The target was a DUF695 domain-containing protein from Paenibacillaceae.

Target sequence: MSDQWKVYLSKSKTLIRVDVGIIEDVPINDAVTLLEVNIKSRSFFSKKLDNELVGKVEDEIDSHLTDLDFVVGAITYADSKSFYYYTKQKDLLFNMLNKVLSKYKKLKCVISIGDDPNWQFYLENLYPDDLKSN

Starting minibinder sequence: MSDILVYIDISLKGLNREERIRALREAREEVRRQIPEAGEADEDSYEIFMLFVRDVDYILFRRR

Co-folded model of the target and the binder:
Amino acid sequence: MSDQWKVYLSKSKTLIRVDVGIIEDVPINDAVTLLEVNIKSRSFFSKKLDNELVGKVEDEIDSHLTDLDFVVGAITYADSKSFYYYTKQKDLLFNMLNKVLSKYKKLKCVISIGDDPNWQFYLENLYPDDLKSN
Amino acid sequence: MSDILVYIDISLKGLNREERIRALREAREEVRRQIPEAGEADEDSYEIFMLFVRDVDYILFRRR
Repeated sequence: MSDQWKVYLSKSKTLIRVDVGIIEDVPINDAVTLLEVNIKSRSFFSKKLDNELVGKVEDEIDSHLTDLDFVVGAITYADSKSFYYYTKQKDLLFNMLNKVLSKYKKLKCVISIGDDPNWQFYLENLYPDDLKSN
Repeated sequence: MSDILVYIDISLKGLNREERIRALREAREEVRRQIPEAGEADEDSYEIFMLFVRDVDYILFRRR
């Protein structure tokens, strides 16, 4: 966990929260698995996300993370929110996420897992745009 | 060309709880300054302002 973060709004109107100092503080070659938790409302009548409830989910996930798990950021969309983790222990993190998320019946939560040893998603989608070139 | 419309940098080094509370207040004012329609503009601008502040609050007060 670093002490340097950014919060910014992209041209696509997505809100991004990112740990920008983490790449200096952690050997990223050892945390090669990216996990995304995408959270939406399960409500049939309202697509608006209950941000207080999502905050409880996030706090509970954070309370179970170890020093083998790295919180790198979050993206807020119009009707959903995604949290991003890199990990050295994908099976343990995946099992913990499933256990936590199953408690929240009003939310539709989807976990996605992928190998990303070079942290390409972090650099291209979370870290601010001045690293991109044309 | 950056595609960033609005941004806030947050440094946590050496901040105690009182300093984090002050940092949240200052960040709220800075976000409002960068999104001048947030208090009086359309509903989307206000919602974006509130979500922005929520993310800053997370960074400043998340558990460690």

Every structure and binding outcome described here was predicted by computation rather than measured.

## Mutant 1: L12->Y and I59->F

Combining L12->Y, in the loop after the binder's first strand, with I59->F, in its second helix, produced a large predicted loss. L12 had made a backbone hydrogen bond to target D3, and I59 had rested against target W5 and R17. The mutant could not be placed reliably on the target. The aromatic rings may have been too bulky, and the starting sequence remained the working design.

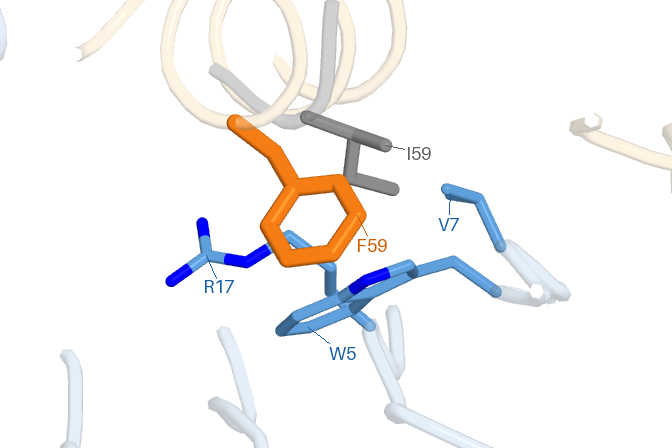
I59->F near target W5, V7 and R17, with the mutant overlaid on the earlier pose (old side chain gray, new orange, target residues blue). Dashes in these pictures mark polar contacts in a single prediction; the text follows the consensus of the predictions, so the two can differ.

## Mutant 2: D55->E

Predicted affinity was essentially unchanged by D55->E in the second helix. Glutamate preserved the salt bridges to target R17 and K81 and the packing against V7, while also reaching target L15. The site appeared to accept either acid, and aspartate was retained.

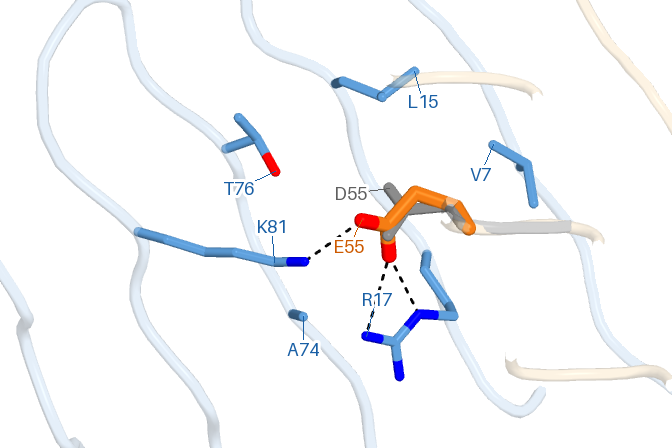
D55->E among target V7, L15, R17 and K81.

## Mutant 3: D3->N and F52->M

The modelled interface improved with D3->N in the N-terminal loop and F52->M in the second helix. N3 kept the backbone hydrogen bond and packing with target K11. M52 still lay against target V7 and L15 but lacked phenylalanine's contact with Y8. Flexible methionine may have fitted this hydrophobic patch better, although neither substitution was tested alone. Both entered the working design.

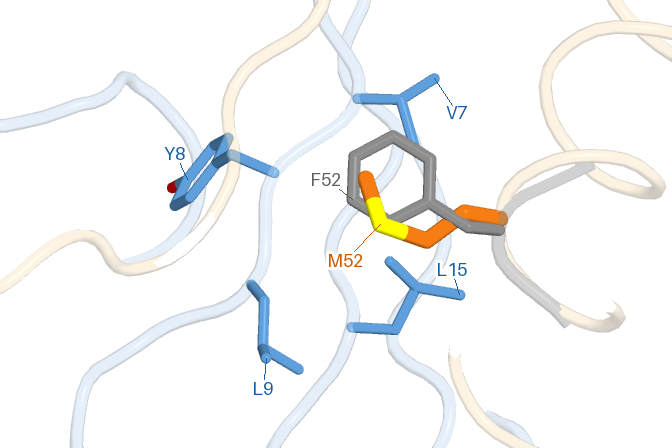
F52->M beside target V7, Y8, L9 and L15.

## Mutant 4: D55->L and R64->N

With D55->L in the second helix and R64->N at the C-terminus, predicted affinity fell sharply. No dependable bound arrangement emerged. R64 had made no persistent contact, so the likelier cause was that uncharged leucine could not pair with target R17 and K81. Both substitutions were dropped.

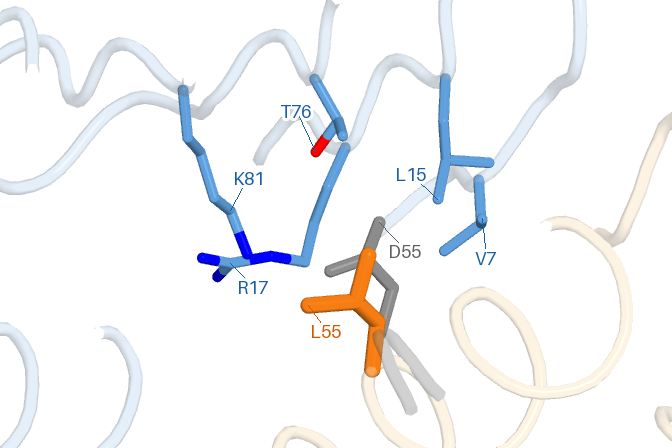
D55->L among target V7, L15, R17 and K81.

## Mutant 5: I4->V and L51->I

The mutant carrying I4->V in the N-terminal loop and L51->I in the second helix was expected to be a much weaker binder and was discarded. Position 4 still touched target Y8, while position 51 kept target T76 and added L15. These contacts did not explain the loss.

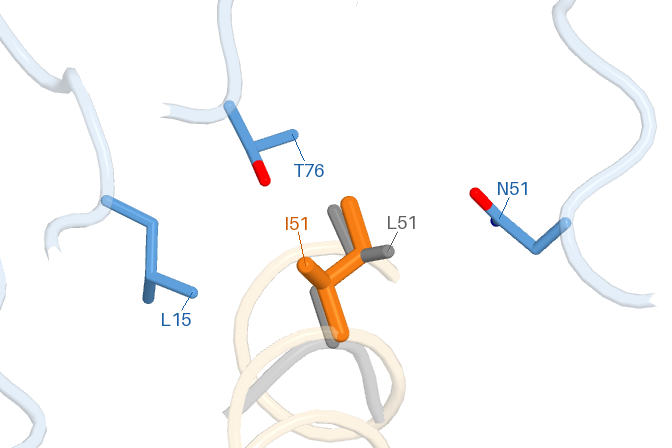
L51->I beside target L15, N51 and T76.

## Mutant 6: S11->D

S11->D, at the end of the first strand, gave a predicted gain and joined the working design. Serine had hydrogen-bonded to target Q4, whereas aspartate only grazed target D3 and Q4. Binder Y7 also lost contact with target P128, so the contacts offered no clear reason for the gain.

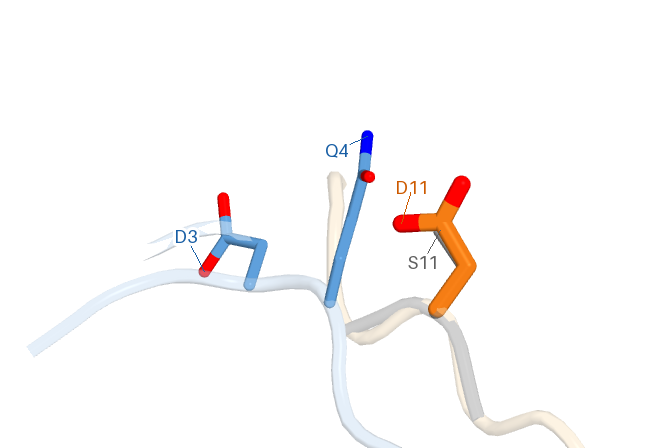
S11->D next to target D3 and Q4.

## Mutant 7: E40->F

Predicted affinity rose with the loop substitution E40->F. Glutamate had made no lasting contact, but phenylalanine settled against target L9 and K13. The ring probably extended the hydrophobic interface by covering the leucine and the aliphatic part of the lysine. F40 was carried forward.

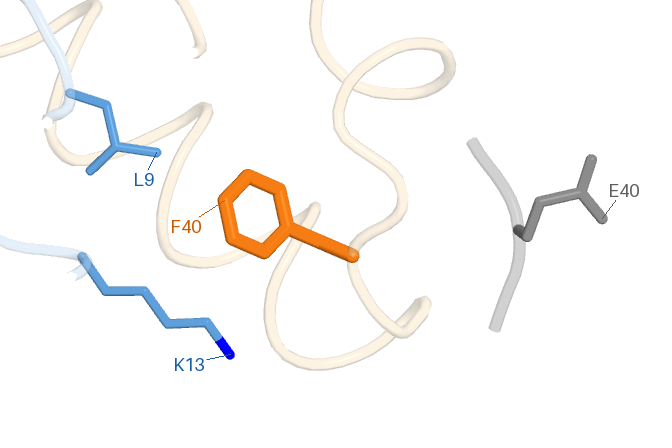
E40->F near target L9 and K13, with the earlier binder overlaid on the new pose.

## Mutant 8: I4->Y and E18->A

The modelled interface deteriorated when I4->Y was paired with E18->A in the first helix. Y4 kept target Y8, reached P128 and hydrogen-bonded to the D129 backbone, but binder N3 lost its backbone bond and packing with target K11. Tyrosine may have displaced its neighbor, although an indirect effect of position 18, outside the interface, could not be excluded. Neither was kept.

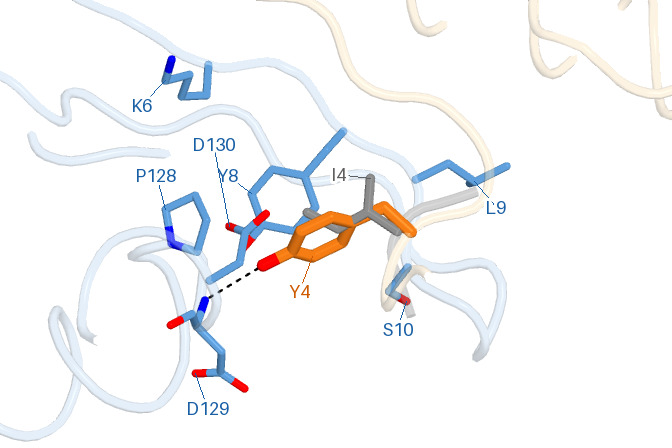
I4->Y near target Y8, P128 and D129.

## Mutant 9: D9->S

In the first strand, D9->S brought a predicted loss. The salt bridge to target K6 gave way to hydrogen bonds from binder S9 and Y7. These neutral partners apparently did not compensate for the charge pair, and D9 stayed.

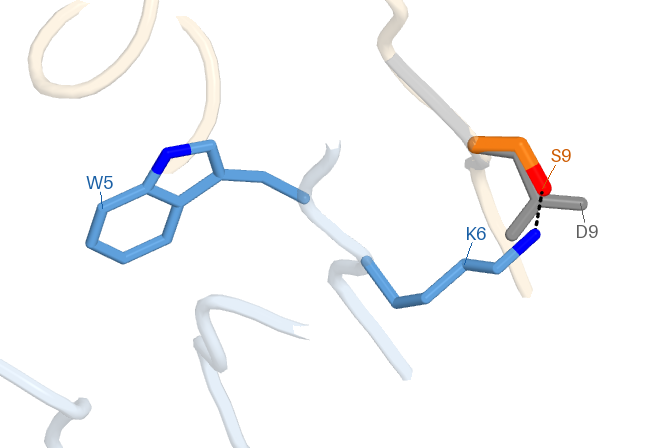
D9->S beside target W5 and K6.

## Mutant 10: L5->Y and D57->K

Predicted affinity fell with L5->Y in the first strand and D57->K in the second helix. Y5 maintained the backbone bond to target L9 but no longer packed against it. Position 57 had no stable target contact in either form. The lost packing may have outweighed a new salt bridge from binder E47 to target K48, but the substitutions were not separated, and both were set aside.

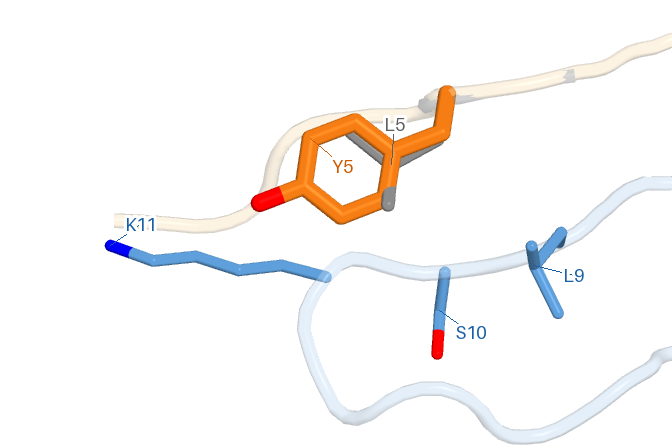
L5->Y alongside target L9, S10 and K11.

## Mutant 11: L51->F

L51->F made the modelled interface deteriorate severely and was rejected. Leucine had touched target T76, and phenylalanine additionally reached L49, N51 and K81. Meanwhile, binder K13 lost target D3, and binder V56 lost target V7, suggesting that accommodating the ring shifted the binder.

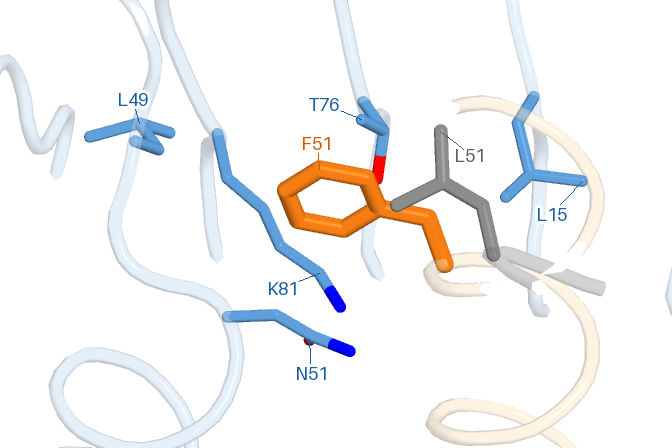
L51->F among target L49, N51, T76 and K81.

## Mutant 12: D44->E

D44->E, in the second helix, left predicted affinity about level. The longer acid turned a marginal contact with target K13 into a salt bridge, perhaps too exposed to contribute much. Target K11 gained a hydrogen bond with binder S2 but lost packing with N3. The working design kept D44.

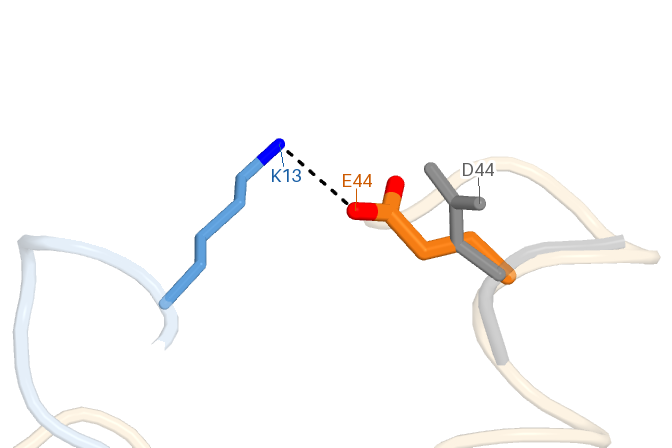
D44->E next to target K13.

## Mutant 13: V6->M and R62->I

A large predicted loss followed V6->M in the first strand and R62->I in the C-terminal loop. M6 preserved valine's backbone bond and packing with target L9. I62 touched target D62 but lacked arginine's salt bridge to it and its contact with target M1. Losing that charge pair was a plausible cause, though methionine's length may also have mattered. Neither was adopted.

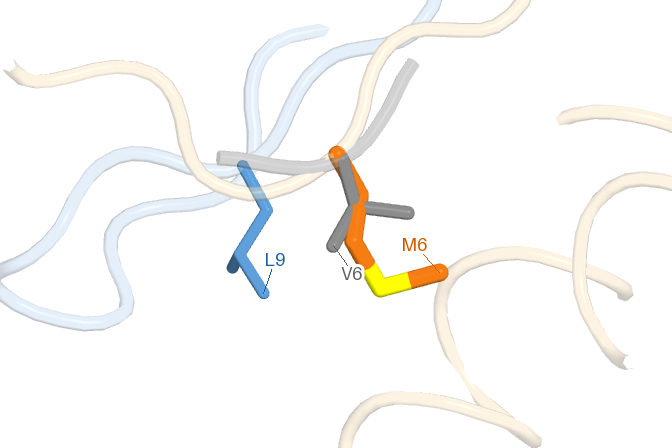
V6->M beside target L9.

## Mutant 14: L12->F

L12->F was expected to yield a much weaker binder and was not retained. Phenylalanine kept the contacts with target D3 and added W5, and binder D11 met target Q4, but binder Y7 lost target K6. Together with mutant 1, this suggested that position 12 accommodated aromatic rings poorly.

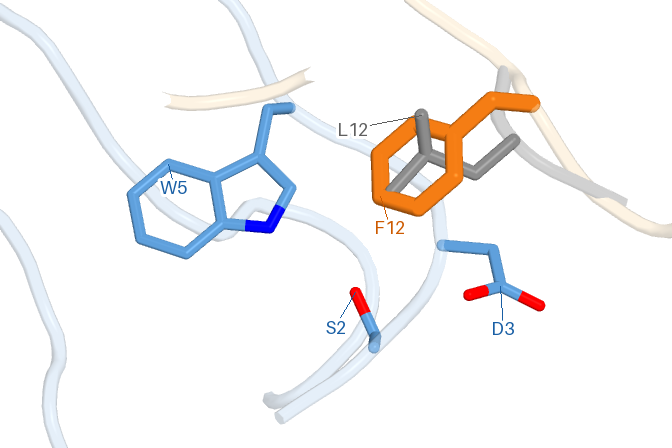
L12->F near target S2, D3 and W5.

## Mutant 15: I10->V

Predicted affinity fell after I10->V in the first strand, so I10 remained. The backbone bond to target W5 persisted, and binder E47 gained a salt bridge to target K48. The contacts left the decline unexplained, though the smaller side chain may have supported the strand less well.

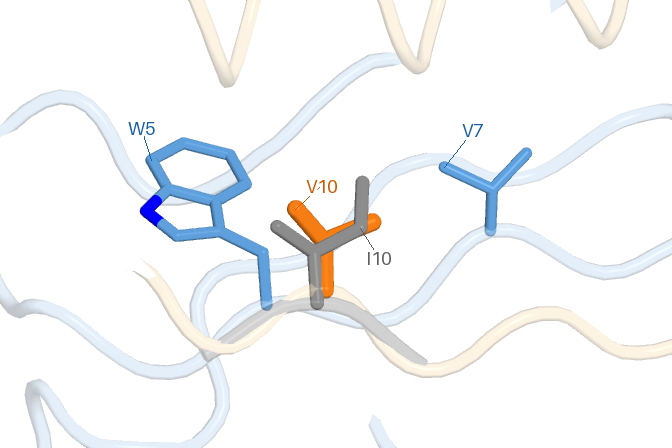
I10->V beside target W5 and V7.

## Mutant 16: Y7->E

The first-strand substitution Y7->E caused no appreciable predicted change and was not taken up. Glutamate still touched target Y8 and replaced packing against target K6 with a salt bridge. Repulsion from nearby target D130 may have cancelled any benefit.

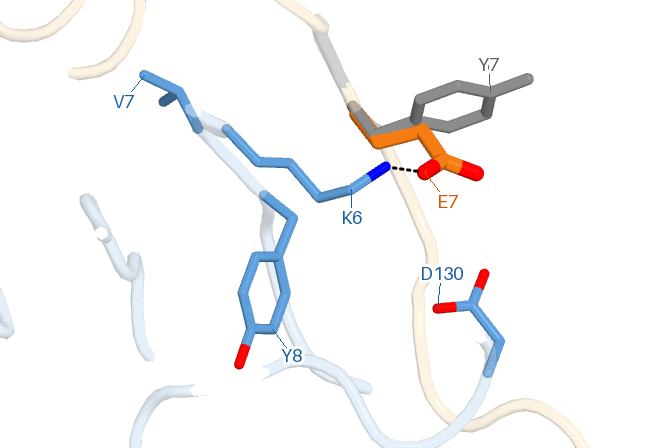
Y7->E near target K6, Y8 and D130.

## Final design and target preferences

The best design was mutant 7, carrying D3->N, S11->D, E40->F and F52->M. It showed a large predicted gain over the start, and its interface was modelled with confidence.

Final sequence: MSNILVYIDIDLKGLNREERIRALREAREEVRRQIPEAGFADEDSYEIFMLMVRDVDYILFRRR

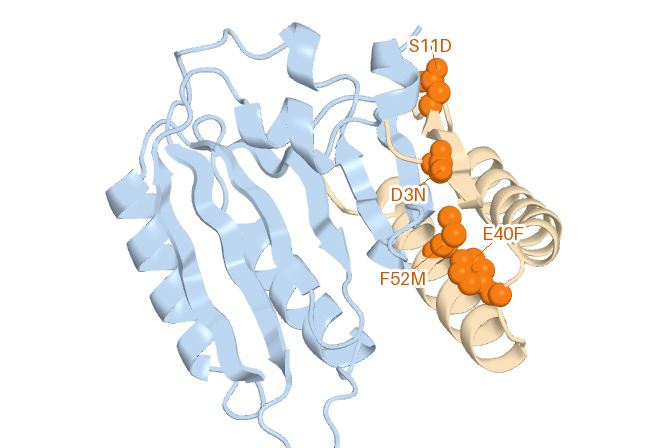
The final complex, with the target pale blue, the binder pale orange and side chains that differ from the start as orange spheres.

The predictions favored backbone pairing between binder residues 3 to 12 and target residues 3 to 11. Along this stretch, they favored aliphatic I4, L5, V6, I10 and L12, although the first three were changed only in double mutants, and an acid at position 9 facing target K6.

Beside the strand, nonpolar F40, I48, L51, M52, V56 and I59 covered target W5, V7, L9, L15 and T76. The preferred charges were an acid at position 55 for target R17 and K81 and, less certainly, arginine at 62 for target D62, which also hydrogen-bonded to binder Y58. Aspartate was favored over serine at 11 for no evident reason.

The predictions argued against removing those salt bridges, shortening I10, or putting aromatic rings at positions 12 and 51, and possibly at 4, 5 and 59. Extra contacts alone did not ensure a predicted gain: the one added ring that helped, F40, occupied a position that had not previously engaged the target.